Edits to a minibinder against a Palaemonidae thiol reductase-like protein

The target is the gamma-interferon-inducible lysosomal thiol reductase-like protein from Palaemonidae.

Target sequence: MEFCVLTSLCLAAQVQSYTSSSNKNKLITMKLYLLMLVAASSVQAFKLKEDKVKVLLYDDPDCHWCQLFMTEQLQPTFKEIGDIMEVEVNTYGFTQEPYEAGEFINNRIMECAQLYTSDTGVFLDFAACFMPDPHDGSGCASKFGIDWNTISTCAEGDEGINLLHEAGVREDAQEPVVWFYPWIAINGVGPNTEAQDNLKAEVCKAYTGTPPPACST

Starting binder sequence: MIIPIILKEDELFVKIYKDGNYLPIKAEPLTPEEVEKAKALLEKGIATGNAVKTGRKYVVRNASEEYLKELEAIILEVSGEKVDLSKL

Co-folded model of the target and the binder:
């Protein structure tokens, strides 16, 4: 931002004149004005796109507090201010498989649903429906227009097993160690335990752009 | 039954699967003696096939009733909380 603004002014100041003509001063002035207008517009757009608050969640669909965080904090907050949020949910997983066939199926469903649902809002709507008992994957997918056959095929096969392993690798690489759920990082800084009960406030506090109106309520 | 356990220096966390959360064995750091007891039990679990290690986690899995009672005893000794791991 400061760099882009400075570059625009430097560009305008460093424009070299071509050789002689009586109308060249007017053309050069108009080109400089146009360059300044384009540069100002580019800086504005670039800043708006880069100001999202990154929210990283480590959770487990069978964890009661994780179910409450999804239904009372993350999904409702995203509905209000999702335009300033970038959300990643990382399920509970393992770097080596200690589980048998059918174990951790709900964790595989969470990772598969996130992979195959490109709209974050739709994924979080599914998650808030799915994570509470009875973990009705097909019903929740139908409710939000998600292809349950794609998700269930992923979760029951090697893809779901690999996603669960990769979730475990990511969790094990997290510093400080993830030792409770829900474990939340805001812009790469965690654990943020205040966010467990006040996610909207923590996102709004971290946002560096113009806060949306929902941040004042 | 799967019971993940994290040892973070002098803090020991047990994930009670029924509740879905890690339960800290103790609110305060473990004494060096308590850490050594916990480590010895976890290493015994690996050596006897009652646990596996996966990344930072010790995973008590398909454990004998005898091993589970030892784990319950350590939890009671260091935390004061009585748990029945066979019913989780």
């Amino acid at each position: 931002m400061e760099f882009c603004v400075l570059t625009s002014l430097c560009l305008a100041a460093q424009v070299q004149s071509y050789t002689s003509s009586s109308n060249k001063n007017k053309l050069i002035t108009m080109k400089l004005y146009l360059l300044m207008l384009v540069a100002a517009s580019s800086v504005q757009a670039f800043k708006l796109k880069e100001d999202k608050v990154k929210v990283l969640l480590y959770d487990d669909p069978d964890c009661h507090w994780c179910q409450l965080f999804m239904t009372e904090q993350l999904q409702p907050t995203f509905k209000e201010i999702g335009d300033i949020m970038e959300v990643e949910v990382n399920t509970y997983g393992f770097t080596q498989e200690p589980y048998e066939a059918g174990e951790f199926i709900n964790n595989r469903i969470m990772e598969c649903a996130q992979l195959y649902t490109s709209d974050t809002g739709v994924f979080l709507d599914f998650a808030a429906c799915f994570m509470p008992d009875p973990h009705d994957g097909s019903g929740c997918a139908s409710k939000f227009g998600i292809d349950w056959n794609t998700i269930s095929t992923c979760a029951e096969g090697d893809e779901g097993i690999n996603l669960l392993h990769e979730a475990g690798v990511r969790e094990d690489a997290q510093e400080p160690v993830v030792w409770f759920y829900p474990w939340i990082a805001i812009n790469g800084v965690g654990p943020n335990t205040e966010a467990q009960d006040n996610l909207k406030a923590e996102v709004c506090k971290a946002y560096t752009g113009t806060p949306p109106p929902a941040c004042s309520t | 039954m799967i019971i993940p356990i994290i040892l973070k220096e002098d803090e020991l966390f047990v994930k009670i699967y029924k509740d879905g959360n890690y339960l800290p064995i103790k609110a305060e750091p473990l004494t060096p003696e308590e850490v050594e007891k916990a480590k010895a039990l976890l290493e015994k679990g690996i050596a006897t096939g009652n646990a596996v290690k996966t990344g930072r986690k010790y995973v008590v899995r398909n454990a004998s009733e005898e091993y589970l009672k030892e784990l319950e005893a350590i939890i009671l000794e260091v935390s004061g909380e009585k748990v029945d791991l066979s019913k989780l």

All structures and binding changes here come from a computational model of the interface, not from measurement.

Trial 1 makes the binder loop edit R56W, which gives a poorer predicted binder. The arginine hydrogen bonds to the backbone of target D172 and Q174, packs against D172 and V177, and forms a salt bridge with E175. With tryptophan, the model finds no reliable placement for the binder. An uncharged ring is probably a poor match for this acidic patch.

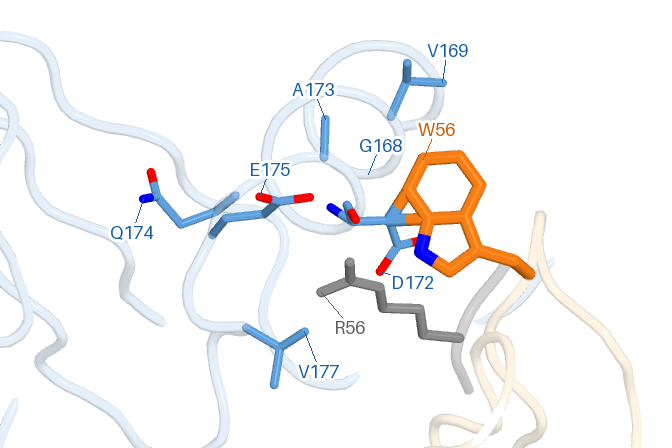
R56W near target D172, Q174, E175 and V177, with the old side chain gray, the new one orange and target residues blue. In every panel, a dashed line is a polar contact in that particular model; only those that persist from model to model count as bonds in the text.

Trial 2 tries R56L at the same position, and the modelled interaction gets weaker, again without a dependable pose. Leucine is smaller than tryptophan, so excess bulk is unlikely to be the whole problem. Both replacements give up arginine's positive charge and its ability to donate several hydrogen bonds, which is the likelier explanation.

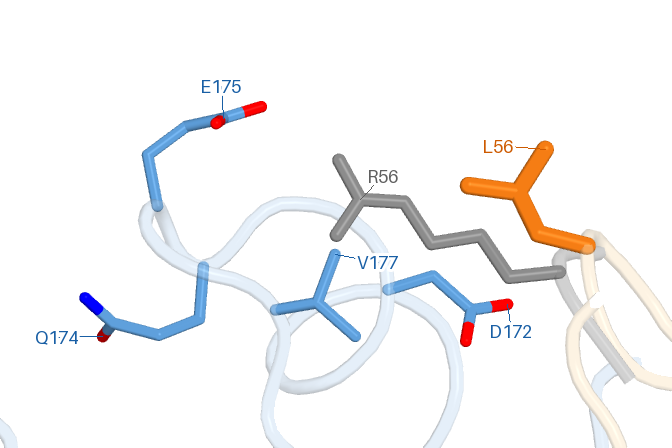
R56L with target D172, Q174, E175 and V177.

In trial 3, the binder loop edit N62R scores below the reference, which is still the starting design. The asparagine only grazes target E100. Arginine could in principle pair with that glutamate, but the variant's placement is uncertain, and so faint an original contact does not explain the loss.

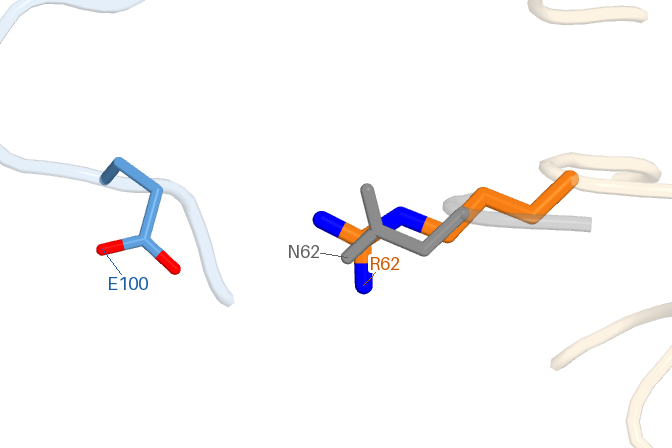
N62R with target E100.

Trial 4 puts Y22I in the binder's third strand and is disfavored by the calculation. The tyrosine lies against target W179, F180 and Y181, while the isoleucine variant has no trustworthy pose. A shorter, branched side chain probably cannot cover this aromatic stretch as a flat ring does.

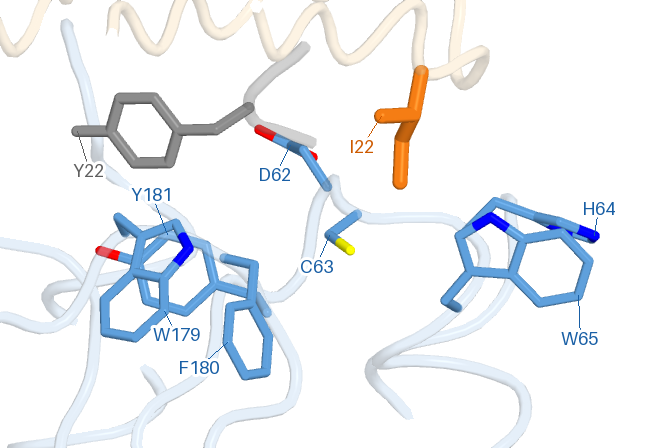
Y22I laid onto the earlier design's pose, with target residues including W179, F180 and Y181.

Trial 5 combines F13I in the binder's second strand with D19N in a loop, and the pair is predicted to be damaging. F13 rests on target W179, whereas D19 has no consistent partner. The model cannot place the variant with confidence. Losing the contact between aromatic rings is a plausible cause, but the edits are not tested separately.

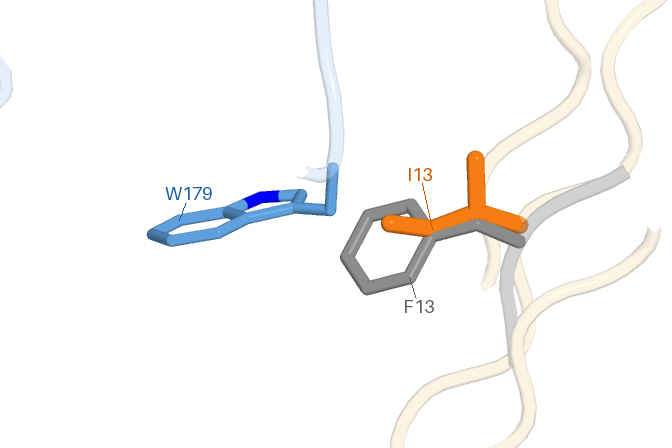
F13I laid onto the earlier design's pose, with target W179.

With K15M in the second strand, trial 6 yields a far better predicted binder. The lysine forms a salt bridge with target D60 and packs against Y92 and Y181. Methionine gives up the bridge and lies against F94, W179 and Y181. Binder Y17 and Y22 also reach target F94, and Y22 gains a hydrogen bond to the Y181 backbone. In exchange, binder P4 leaves target Y92 and binder T54 loses its hydrogen bonds to target T95. A flexible, nonpolar chain seems to suit these rings better than a charged group that is costly to take out of water. K15M is carried forward as the reference.

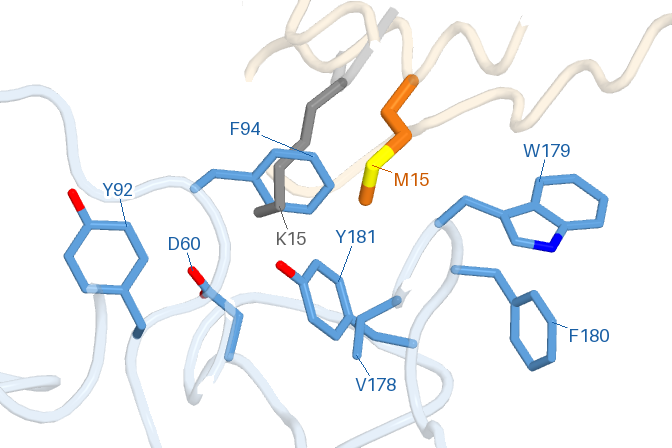
K15M with target residues including D60, Y92, F94, W179 and Y181.

Trial 7 introduces T54D in the binder's fourth strand, and the modelled interaction gets stronger. In the reference, threonine only brushes target Y92, E97 and D172. Aspartate packs against F94 and T95 and hydrogen bonds to the T95 side chain and the backbone of T95 and Q96. A carboxylate is a good acceptor for backbone NH groups, which probably lets it grip this loop. Elsewhere, binder M15 gains target F180 and binder N21 bonds to the backbone of target H64 and W65, while binder P4, Y17 and Y22 leave F94. The reference now carries K15M/T54D.

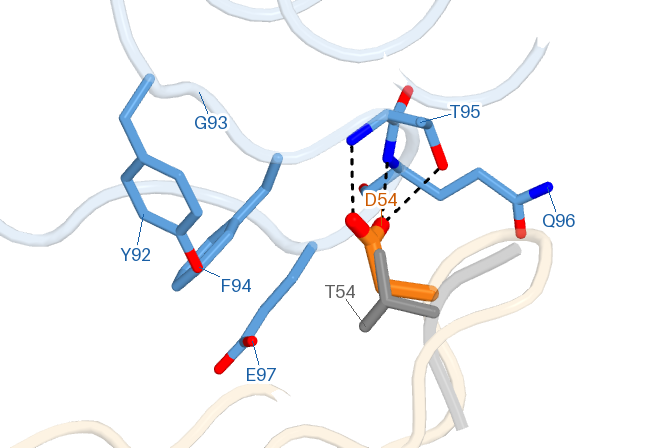
T54D with the target stretch from Y92 to E97.

Trial 8, Y17M/Y22H in the binder's second and third strands, scores far below the reference. Y17 packs on target D62 and hydrogen bonds to its backbone, while methionine instead contacts D60, Y92 and Y181. Y22 by now hydrogen bonds to target D60 and packs against D60, C63 and Y181, and histidine retains only C63. Binder G20 and N21 also lose their hydrogen bonds to the target H64 backbone. New packing by binder I6 and R56 evidently does not compensate. This trial alone cannot divide the loss between the edits.

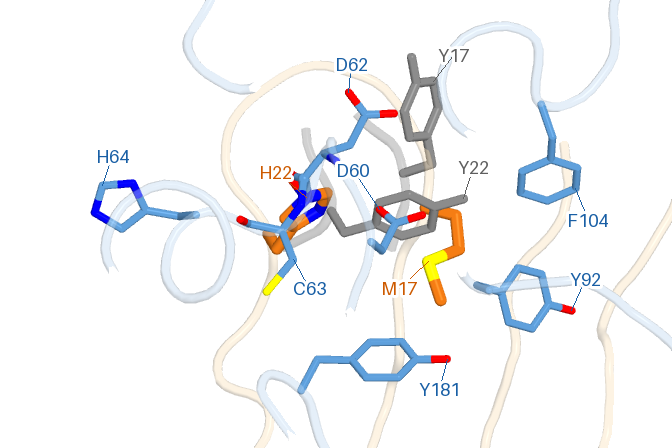
Y17M/Y22H with the old binder laid onto the new pose, near target D60, D62, C63, Y92 and Y181.

Trial 9 returns to binder position 62 with N62K, which is strongly disfavored by the calculation. The asparagine has no steady target partner in this reference, and the lysine variant settles into no clear pose. Both long, positive replacements have now fared badly, possibly through an effect on the binder's own loop, but the contacts offer no explanation.

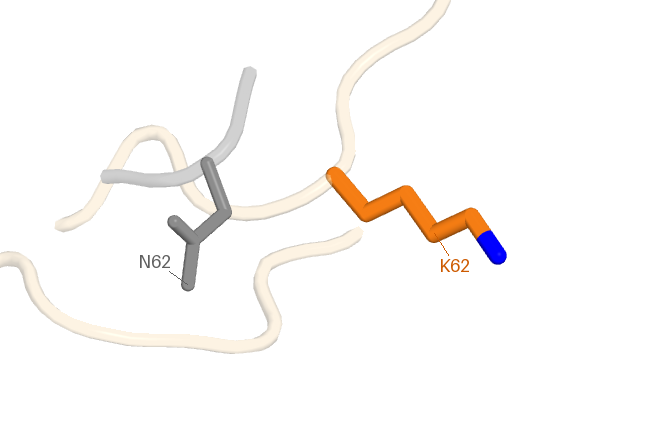
N62K laid onto the earlier design's pose, with no target residue close enough to draw.

In trial 10, V52T/R61Y makes a much poorer predicted binder. V52, in the binder's fourth strand, packs against target E97. R61, in a loop, lies on target F94 and forms a salt bridge with E103. The variant cannot be positioned reliably. Threonine makes a nonpolar contact more polar and tyrosine cannot form the salt bridge, so either edit could contribute.

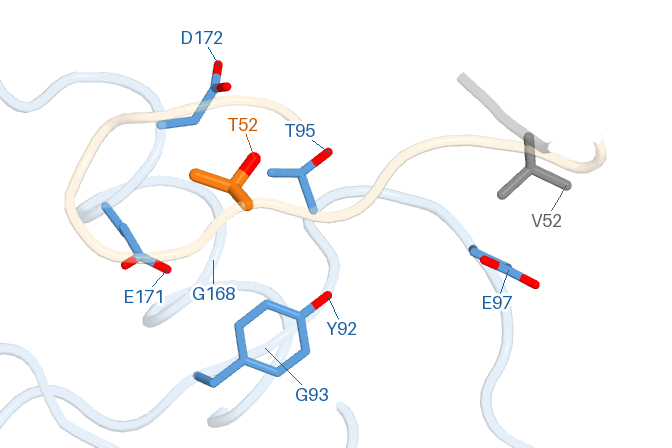
V52T laid onto the earlier design's pose, with target residues including T95 and E97.

Trial 11 pairs M15V with K26Y, in the binder's second and third strands, and the modelled interaction weakens. M15 packs against target W179, F180 and Y181, but valine holds no lasting contact. K26 lies along W179, which tyrosine hardly reaches. The binder shifts, and its K8 trades a salt bridge with target E175 for packing on V177 and W179, while its F13 leaves V177. Valine may be too short for the aromatic cluster, although the accompanying edit prevents a firm attribution.

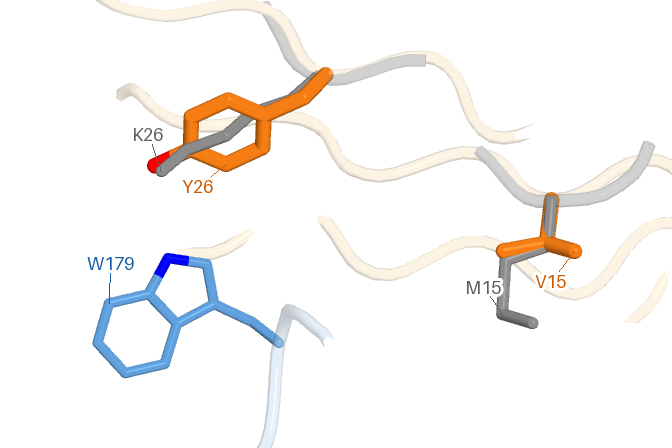
M15V/K26Y with the old binder laid onto the new pose, beside target W179.

The binder loop edit R61K, in trial 12, is predicted to be tolerated, scoring about level with the reference. Lysine keeps the salt bridge to target E103 and loses arginine's packing on F94. This suggests that the charge matters more here than the ring contact. The edit is not carried forward.

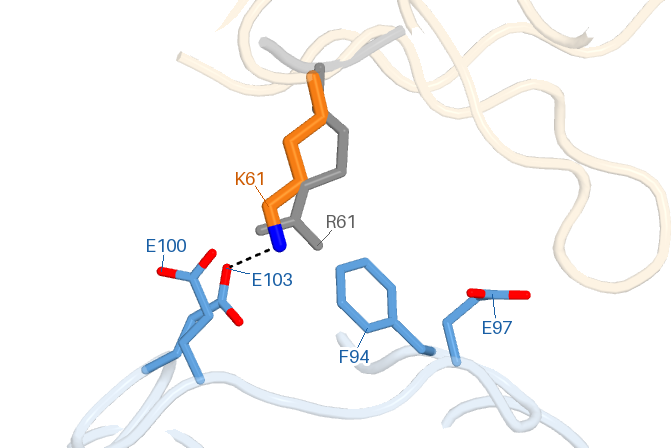
R61K with target F94, E97, E100 and E103.

Trial 13 combines Y17M in the binder's second strand with K57R in its fifth, and the pair is predicted to be advantageous. Position 17 exchanges its packing and backbone hydrogen bond at target D62 for packing on Y92. At position 57, the salt bridge moves from target E171 to D172. Binder N21 loses its contacts with target H64 and W65. Methionine may suit the Y92 ring, and arginine's broad charged group may suit D172, but neither edit can be credited alone. Both are kept, making the reference K15M/Y17M/T54D/K57R.

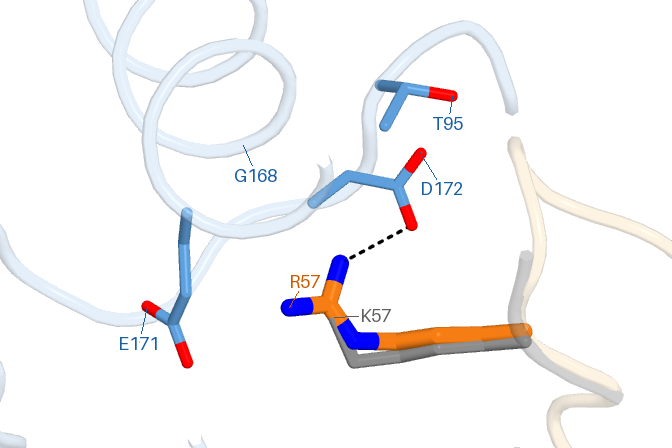
K57R with target T95, G168, E171 and D172.

Trial 14 tests Y22H by itself, and the modelled interaction gets much weaker. Histidine still packs against target D60, C63 and Y181, but loses tyrosine's hydrogen bond to D60 and its contact with D62. Binder K26 also leaves target W179, while binder K8 gains V177. This points to Y22H as the main liability in trial 8. Since isoleucine also fares poorly, the position appears to need tyrosine's large ring, with its hydroxyl adding reach toward D60.

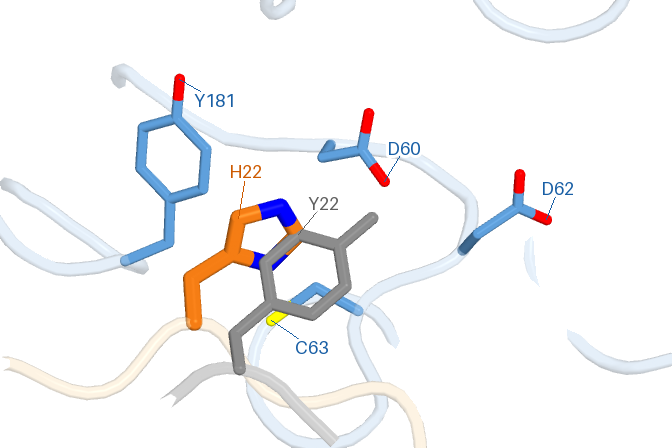
Y22H with target D60, D62, C63 and Y181.

In trial 15, D54G in the binder's fourth strand is predicted to be severely damaging. Despite lying near the like charge of target E97, the aspartate packs against F94, T95 and E97 and hydrogen bonds to the T95 side chain and the backbone from T95 to E97. With glycine, no convincing pose remains. Removing the side chain forfeits that grip and may also loosen the strand. Aspartate outperforming both threonine and glycine supports its role as an anchor.

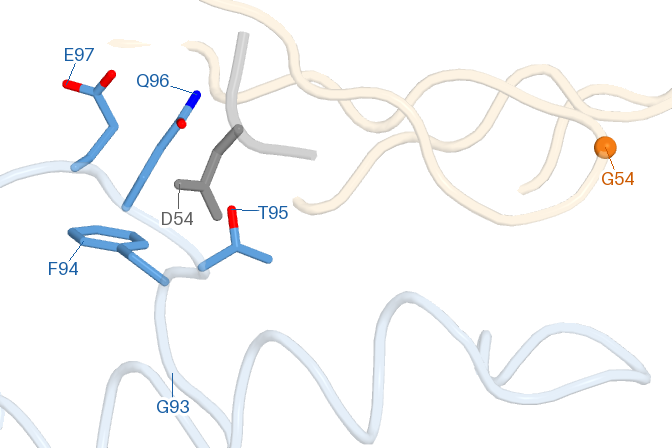
D54G laid onto the earlier design's pose, with the target stretch from G93 to E97.

The best design overall is K15M/Y17M/T54D/K57R, a far better predicted binder than the start, with a confidently modelled interface.

Final binder sequence: MIIPIILKEDELFVMIMKDGNYLPIKAEPLTPEEVEKAKALLEKGIATGNAVKDGRRYVVRNASEEYLKELEAIILEVSGEKVDLSKL

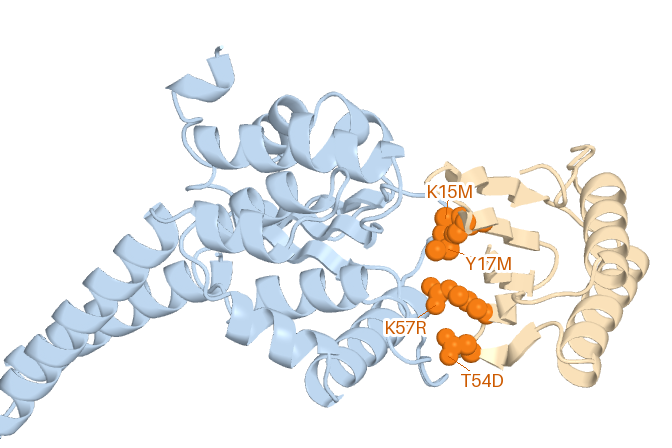
The final complex, with the target pale blue, the binder pale orange and the side chains that differ from the start as orange spheres.

On the target's aromatic surface at W179, F180 and Y181, the predictions favor broad, uncharged side chains. Methionine at binder position 15 gives the largest gain, even at the cost of a salt bridge, and tyrosine at 22 links target Y181 to D60. Binder F13 and K26 also cover W179, and M17 rests on target Y92, though their individual contributions are untested.

At the target loop from T95 to E97, the calculation favors a short hydrogen bond acceptor, aspartate at binder position 54. Along the target's acidic residues it favors positive partners: arginine at 56 for D172 and E175, and arginine or lysine at 61 for E103. Arginine at 57 also pairs with D172, but is supported only together with Y17M.

The predictions argue against nonpolar replacements at binder position 56, smaller side chains at 22, glycine at 54, and arginine or lysine at 62. The pairs F13I/D19N, V52T/R61Y and M15V/K26Y are also disfavored, without showing which member is responsible.